Researcher: The target is Protein apl, or possibly one domain of it: MASEIAIIKVPAPIVTLQQFAELEGVSERTAYRWTTGDNPCVPIEPRTIRKGCKKAGGPIRIYYARWKEEQLRKALGHSRFQLVIGA

The starting binder is this nanobody: EVQLVESGGGLVQAGESLRLSCAASGSTSNIQVWGWYRQPPGKQREGVAAIIEEDQLSYAESVKGRFAISKANAKNTVYLQMNSLRPEDTAVYYCKVLKGINLYWGQGTQVTVSS

Co-folded model of the target and the binder:
């Protein structure tokens, strides 16, 4: 008989900054700080620096499924959960 | 900043029950995981039970069916009901929360189960 395992649903493997903020219940300013601030700790897709600009532009796209799994592993101290992508 | 205070530990006989409490204060909104860890004598800290995203429960295999985690939202308090206690459940039990990118820990409460 299979053991019961917590099922954690995420909407997509990669999400926008706005989606991330909504999913994690933080302000977009906080989400921006975690992805592109002085000490970023949430992984994003690389972005390009446009000609004539000092910093990378374009939308922030977050490796959400990867990051969420890592956060849950830290918080639970065991691997008795499964991430499921989509509805 | 979240502060956590555990209570309810003590000395009990094998087969008895205890209920641990963890009261949270400070910035307690938007907590993703509420949980319990324990550190048995001479061993590393191990996860025991957690509430994930307010609705998913996770238990270590060694406590499943004997322990139950619950939360009183109005009191910002999480509980661990420990039934059918065994000597191997002897440990310091720690409350823990994940808020955003940060983990917060309580100071721990001792549970000793004698045979």
């Amino acid at each position: 008989m299979a053991s019961e395992i917590a099922i954690i649903k995420v909407p997509a493997p990669i999400v926008t900054l706005q989606q991330f903020a909504e999913l994690e219940g933080v302000s977009e300013r906080t989400a921006y700080r975690w992805t592109t601030g002085d000490n970023p700790c949430v992984p994003i897709e690389p972005r390009t620096i446009r000609k004539g600009c000092k910093k990378a532009g374009g939308p922030i796209r977050i490796y959400y499924a990867r990051w969420k799994e890592e956060q849950l592993r830290k918080a639970l101290g065991h691997s008795r959960f499964q991430l499921v992508i989509g509805a | 900043e979240v502060q956590l205070v555990e209570s309810g530990g003590g000395l009990v006989q094998a087969g008895e029950s205890l209920r641990l409490s963890c009261a949270a204060s400070g910035s307690t909104s938007n907590i993703q995981v509420w949980g319990w860890y324990r550190q048995p004598p001479g061993k590393q800290r191990e996860g025991v039970a957690a509430i994930i995203e307010e609705d998913q429960l996770s238990y270590a295999e060694s406590v499943k069916g004997r322990f139950a985690i619950s939360k009183a939202n109005a009191k910002n308090t999480v509980y661990l009901q420990m039934n059918s206690l065994r000597p191997e459940d002897t440990a310091v039990y720690y409350c823990k929360v994940l808020k955003g990118i940060n983990l917060y820990w309580g100071q721990g409460t001792q549970v000793t189960v004698s045979s």

How does it sit?

Modeller: All structures and effects on binding here are model predictions, with no assay behind them. Numbering is sequential along each chain, not an antibody scheme. The binder's CDR1 meets target E24 and G25, while CDR2 reaches the strand at I7 and I8, plus K68, L76 and R80. CDR3 lies against Q71, A75, W34 and C41. In the framework, Y37 hydrogen-bonds to the backbone of target K74 and G77, and E61 and K64 form salt bridges with R80 and E4. This design is the first reference, meaning the best so far, on which each variant is built.

Researcher: What do the binder mutations N30R in CDR1 and L98R in CDR3 do together?

Modeller: The variant ranks far worse. N30 hydrogen-bonds to the backbone of target E24 and G25, and L98 packs against Q71 and A75. With the arginines, no reliable pose emerges. Long, charged side chains may fit these close contacts badly, but neither can be singled out.

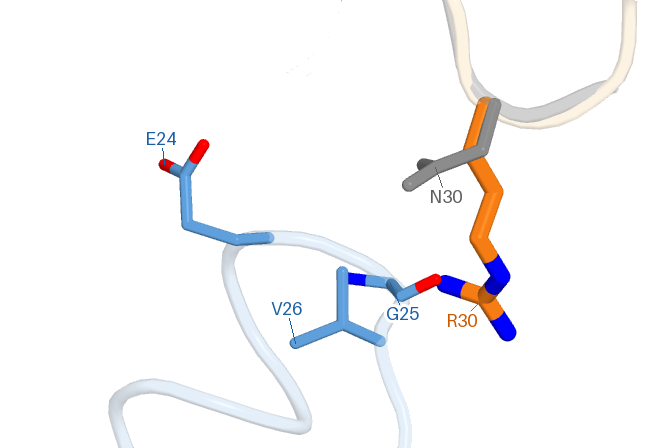
N30R on the reference's pose near target E24, G25 and V26, with the old side chain gray, the new one orange and target residues blue. These views use one predicted model apiece and draw its polar contacts as dashes; the description keeps to bonds found in a majority of the models.

Researcher: And Q56K in CDR2?

Modeller: Predicted binding is essentially unchanged, so the reference stays. Glutamine hydrogen-bonds to the target's I7 backbone and rests against I7 and I8. Lysine keeps only the I8 contact, suggesting that the hydrogen bond is dispensable.

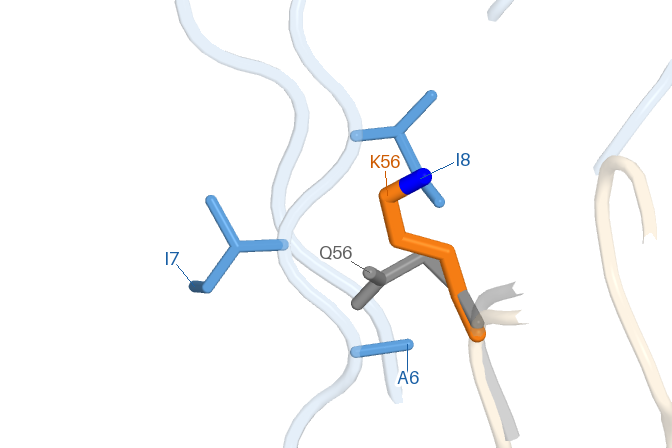
Q56K beside target A6, I7 and I8.

Researcher: What about I52F, also in CDR2?

Modeller: It is a far poorer predicted binder. Isoleucine nestles against target I8 and L76, whereas the phenylalanine variant cannot be placed with confidence. Both are hydrophobic, so the rigid ring is probably too bulky.

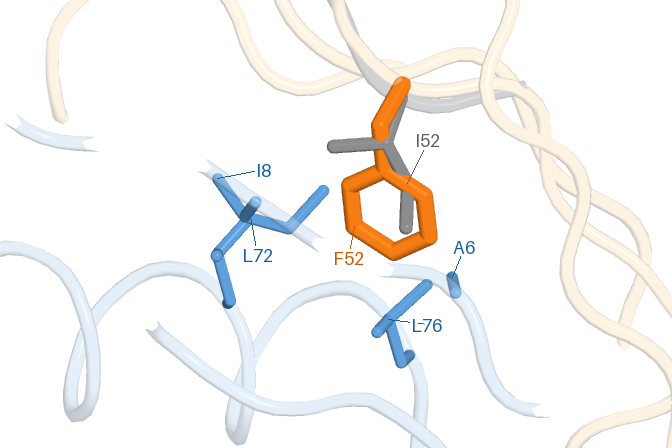
I52F on the reference's pose among target A6, I8, L72 and L76.

Researcher: How does Q32K in CDR1 fare?

Modeller: The modelled interaction gets stronger, and this becomes the reference. Glutamine's hydrogen bond to the target's E24 backbone gives way to one with the L23 backbone, and lysine lies along E24. A positive charge plausibly suits that acidic neighbour, although no salt bridge appears.

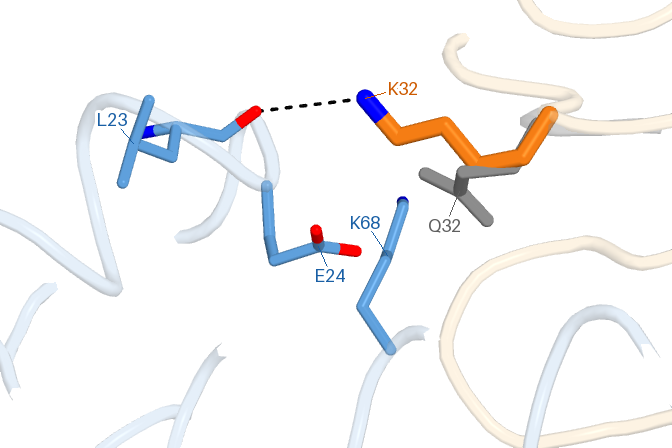
Q32K with target L23, E24 and K68.

Researcher: Suppose S58N in CDR2 is paired with L103A in CDR3.

Modeller: That ranks far worse. S58 hydrogen-bonds to the target's R80 backbone, and L103 covers K74 and A75, but the variant's pose is uncertain. Alanine may give up useful packing, or asparagine may crowd the loop; the pair doesn't tell us which.

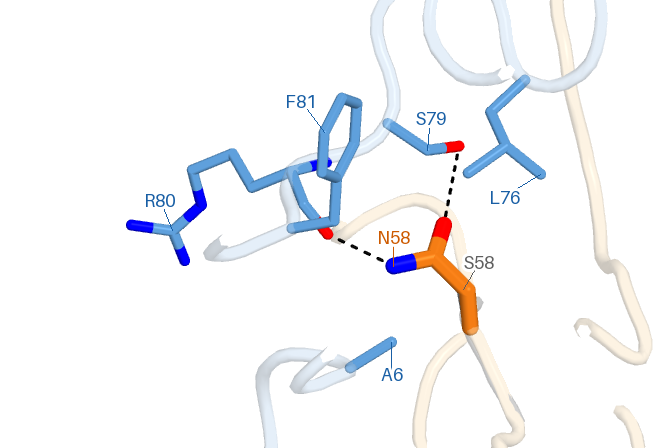
S58N near target A6, L76, S79, R80 and F81.

Researcher: What happens with Q56E?

Modeller: It ranks about level, and isn't kept. Glutamate still touches target I7 and I8 but loses A6 and the I7 hydrogen bond. Binder Y37 and G100 also drop hydrogen bonds. Position 56 seems to tolerate either charge.

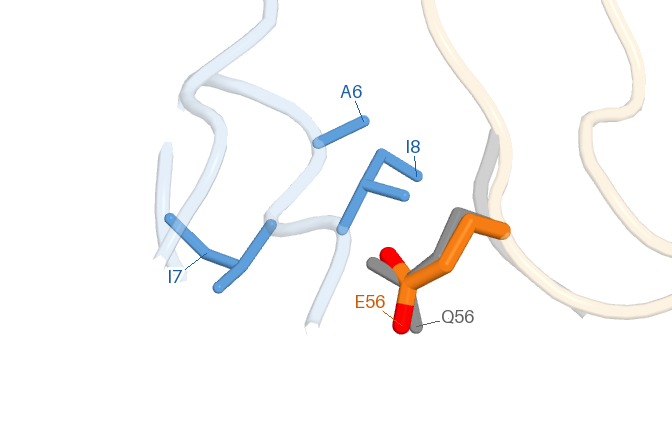
Q56E beside target A6, I7 and I8.

Researcher: And G100M in CDR3?

Modeller: This is a better predicted binder and the new reference. Glycine offers a backbone hydrogen bond to target Q71, which methionine trades for packing against W34. Binder I101 gains a backbone hydrogen bond with target K74, while K32 loses its bond to L23. Covering the tryptophan with a nonpolar side chain likely explains the gain.

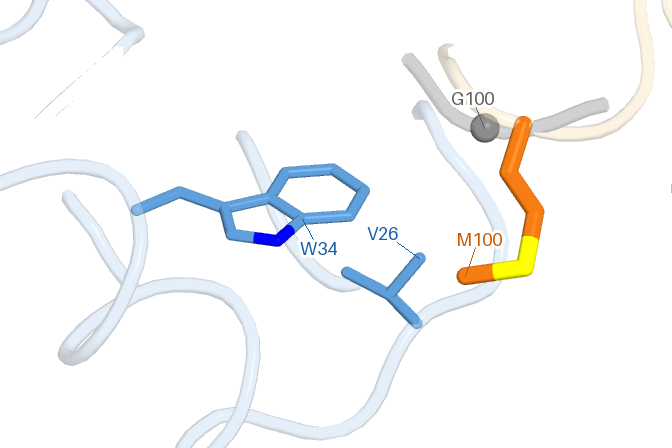
G100M near target V26 and W34.

Researcher: What does N30T do?

Modeller: The modelled interaction weakens, so N30 stays. Asparagine hydrogen-bonds to the backbone of target E24 and G25, while threonine makes no lasting contact, perhaps because its polar group has less reach. Binder Y37 also slips off A75.

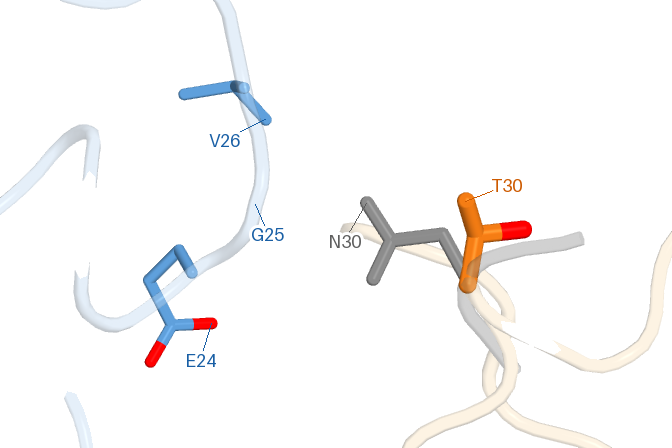
N30T near target E24, G25 and V26.

Researcher: How about K96H in CDR3?

Modeller: There is no real change in rank, and the reference stands. Lysine hydrogen-bonds to the target's K74 backbone and leans on A75. Histidine bonds to the A75 backbone instead, and binder Y37 loses its A75 packing. Either donor seems able to serve this end of the helix.

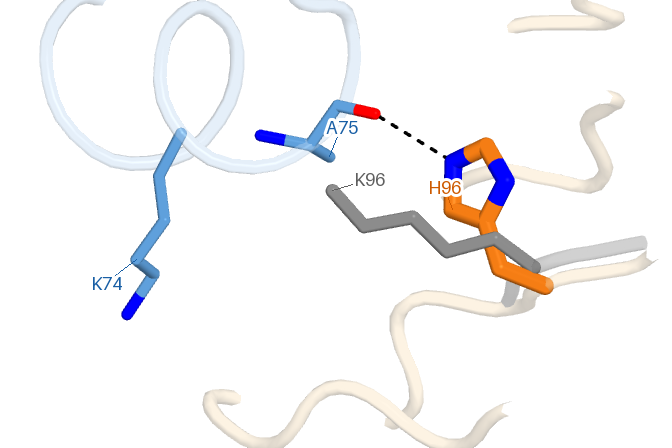
K96H with target K74 and A75.

Researcher: And S58D?

Modeller: Predicted binding stays about the same, so it isn't adopted here. A hydrogen bond to the target's R80 backbone becomes a salt bridge with R80, and binder E61 gains a hydrogen bond to S3. But binder Y37 loses contacts with A75 and G77, which may cancel the benefit.

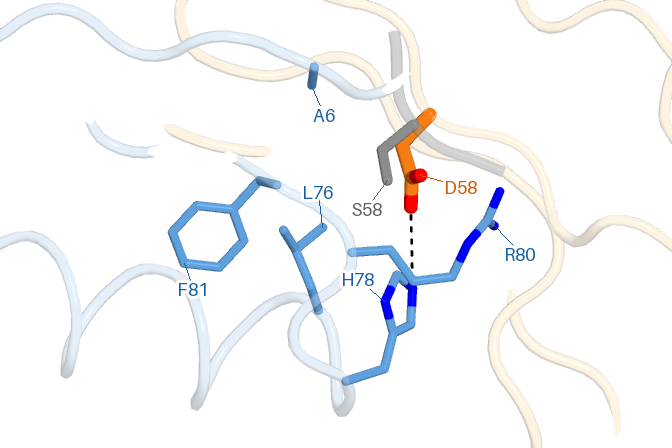
S58D among target A6, L76, H78, R80 and F81.

Researcher: What about N30T together with M100V?

Modeller: The pair ranks better, and both mutations enter the reference. Where methionine touches only target W34, valine fits against E24, V26, W34 and W67. T30 rests on G25 without asparagine's hydrogen bonds, and binder Y37 loses contacts from A75 to G77. Since N30T alone ranks worse on the same background, the gain probably comes from the compact, branched valine filling a largely hydrophobic patch.

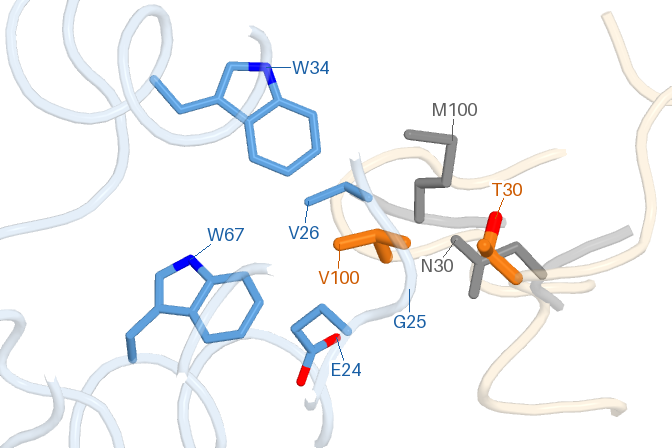
M100V and N30T with target E24, G25, V26, W34 and W67.

Researcher: And I52N with L103M?

Modeller: The result is a much poorer predicted binder. I52 packs against target I8 and L76, and L103 against K74 and A75; without them, the model settles on no dependable pose. A polar asparagine between hydrophobic residues is a plausible cause, but L103M may contribute.

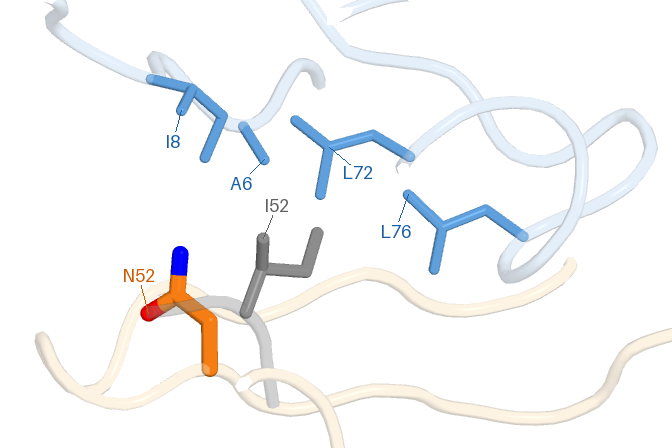
I52N on the reference's pose among target A6, I8, L72 and L76.

Researcher: What does K32Q do on this background?

Modeller: The modelled interaction gets much weaker. Lysine lies along target E24 and hydrogen-bonds to its backbone. Glutamine still hydrogen-bonds to E24 but loses the packing, and binder I101 loses its backbone bond with K74. As with Q32K, lysine's length and charge appear to offer more than a hydrogen bond alone.

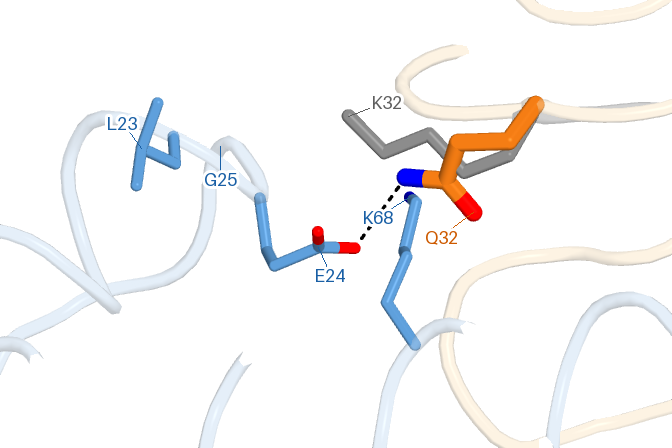
K32Q with target L23, E24, G25 and K68.

Researcher: How does V100K compare?

Modeller: It ranks far worse. Lysine keeps target V26 and W34 but loses E24 and W67, and binder T30 leaves G25. New contacts from binder Y37 and S58 don't compensate. Methionine is also long, yet improves on glycine, so the trouble is probably a charge on this nonpolar patch.

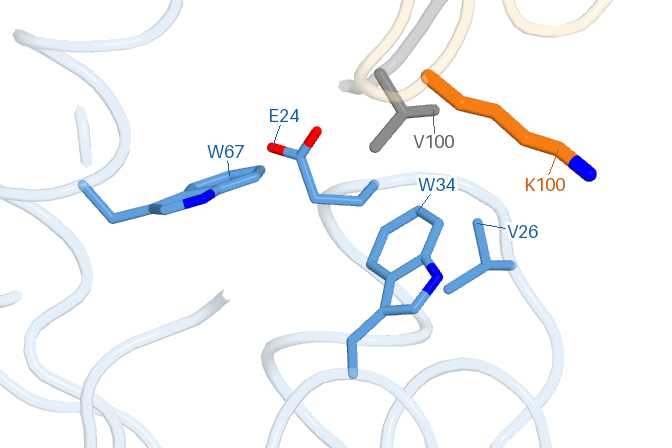
V100K among target E24, V26, W34 and W67.

Researcher: And Q56R with V100T?

Modeller: Together they give a poorer predicted binder. Arginine keeps the hydrogen bond to target I7 and the contact with I8, but no longer packs against I7. Threonine holds W34 and W67 while losing E24 and V26. Given the earlier tolerance at 56, I suspect threonine's polar hydroxyl, though neither mutation is isolated.

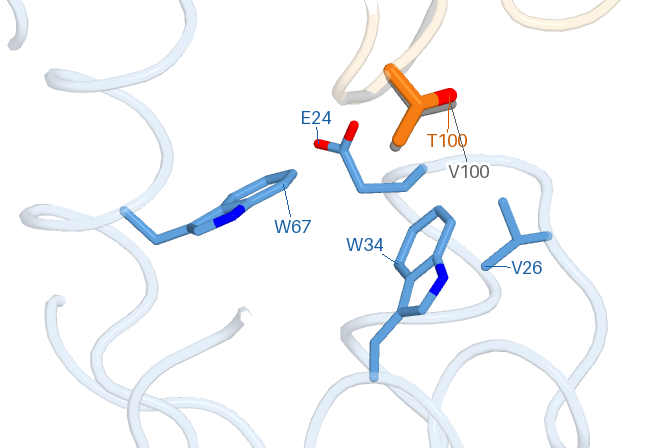
V100T among target E24, V26, W34 and W67.

Researcher: What does S58D do on the current reference?

Modeller: Here the modelled interaction strengthens, and the variant becomes the reference. Serine now only grazes target S79 and R80, whereas aspartate hydrogen-bonds to H78, and binder Y37 regains packing with L76. The mutation may help this time because serine has so little contact left to lose.

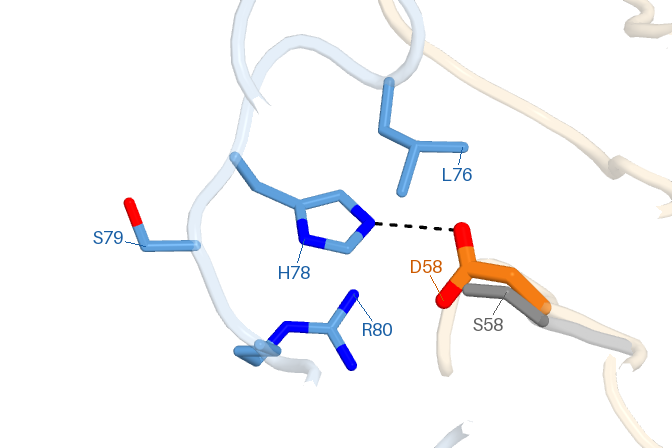
S58D near target L76, H78, S79 and R80.

Researcher: What about E53Y in CDR2?

Modeller: It ranks worse, so E53 stays. Glutamate forms a salt bridge with target K68, despite lying near the like-charged E24. Tyrosine hydrogen-bonds to E24 and lies against K68, while binder I101 gains C41 and V100 loses V26. The salt bridge seems worth more than relief from the repulsion.

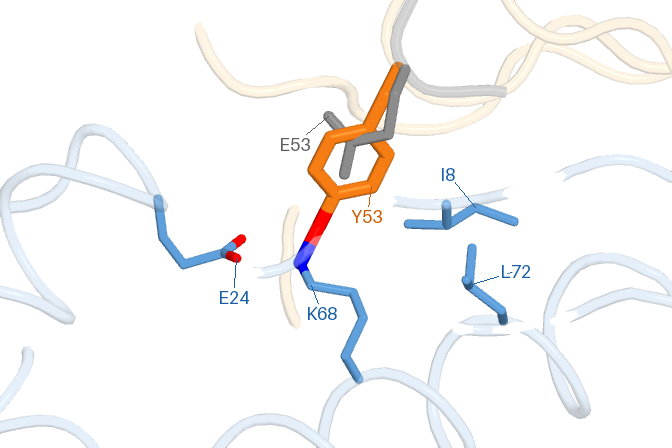
E53Y among target I8, E24, K68 and L72.

Researcher: And Y59D in CDR2?

Modeller: The rank hardly moves, and the reference is unchanged. Tyrosine only brushes target R80. Aspartate hydrogen-bonds to it through the binder's backbone, so the side chain probably matters little.

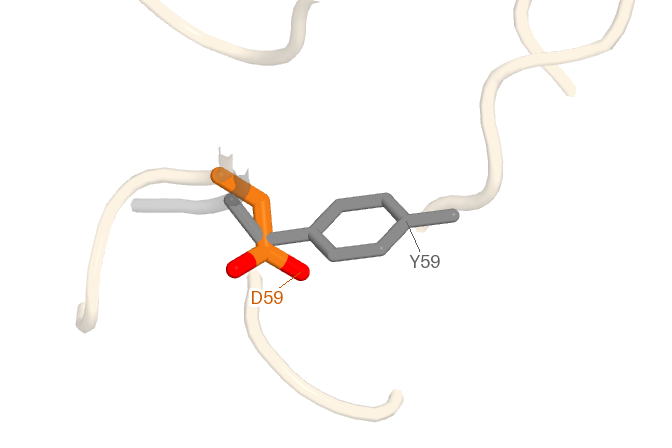
Y59D, with no target residue close enough to draw.

Researcher: Which design is best overall?

Modeller: The one carrying N30T, Q32K, S58D and G100V. It ranks far better than the start, and its predicted interface is confident: EVQLVESGGGLVQAGESLRLSCAASGSTSTIKVWGWYRQPPGKQREGVAAIIEEDQLDYAESVKGRFAISKANAKNTVYLQMNSLRPEDTAVYYCKVLKVINLYWGQGTQVTVSS

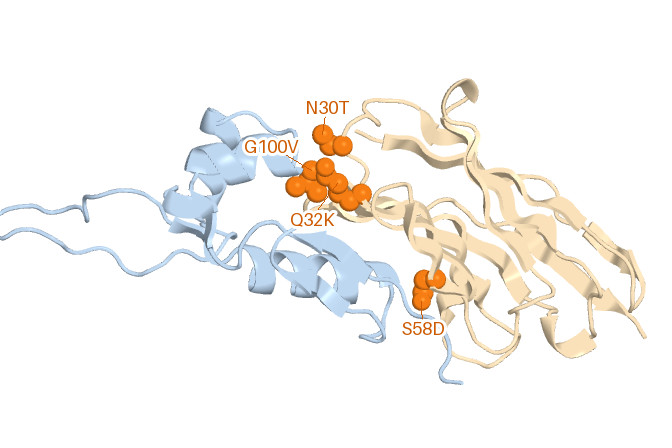
The final complex, with the target pale blue, the binder pale orange and side chains that differ from the start as orange spheres.

Researcher: So what does this target want from a binder?

Modeller: The predictions favor a compact hydrophobic residue at binder position 100, against target V26, W34 and W67, and isoleucine at 52, against I8 and L76. They favor lysine at 32 beside target E24, glutamate at 53 facing K68 and, depending on background, aspartate at 58 near H78.

Binder V33, L98 and L103 cover target A75, I101 lies on the tryptophans, and Y37 and K96 hydrogen-bond to the backbone at the helix end. Of these, only 96 is changed alone, and it accepts histidine. Positions 56 and 59 look permissive, and T30 shows no benefit of its own.

The predictions argue against lysine at 100, glutamine at 32, and aromatic rings at 52 or 53. Polar residues at 52 or 100, and replacements for L98 or L103, also look risky, though that evidence comes only from paired mutations.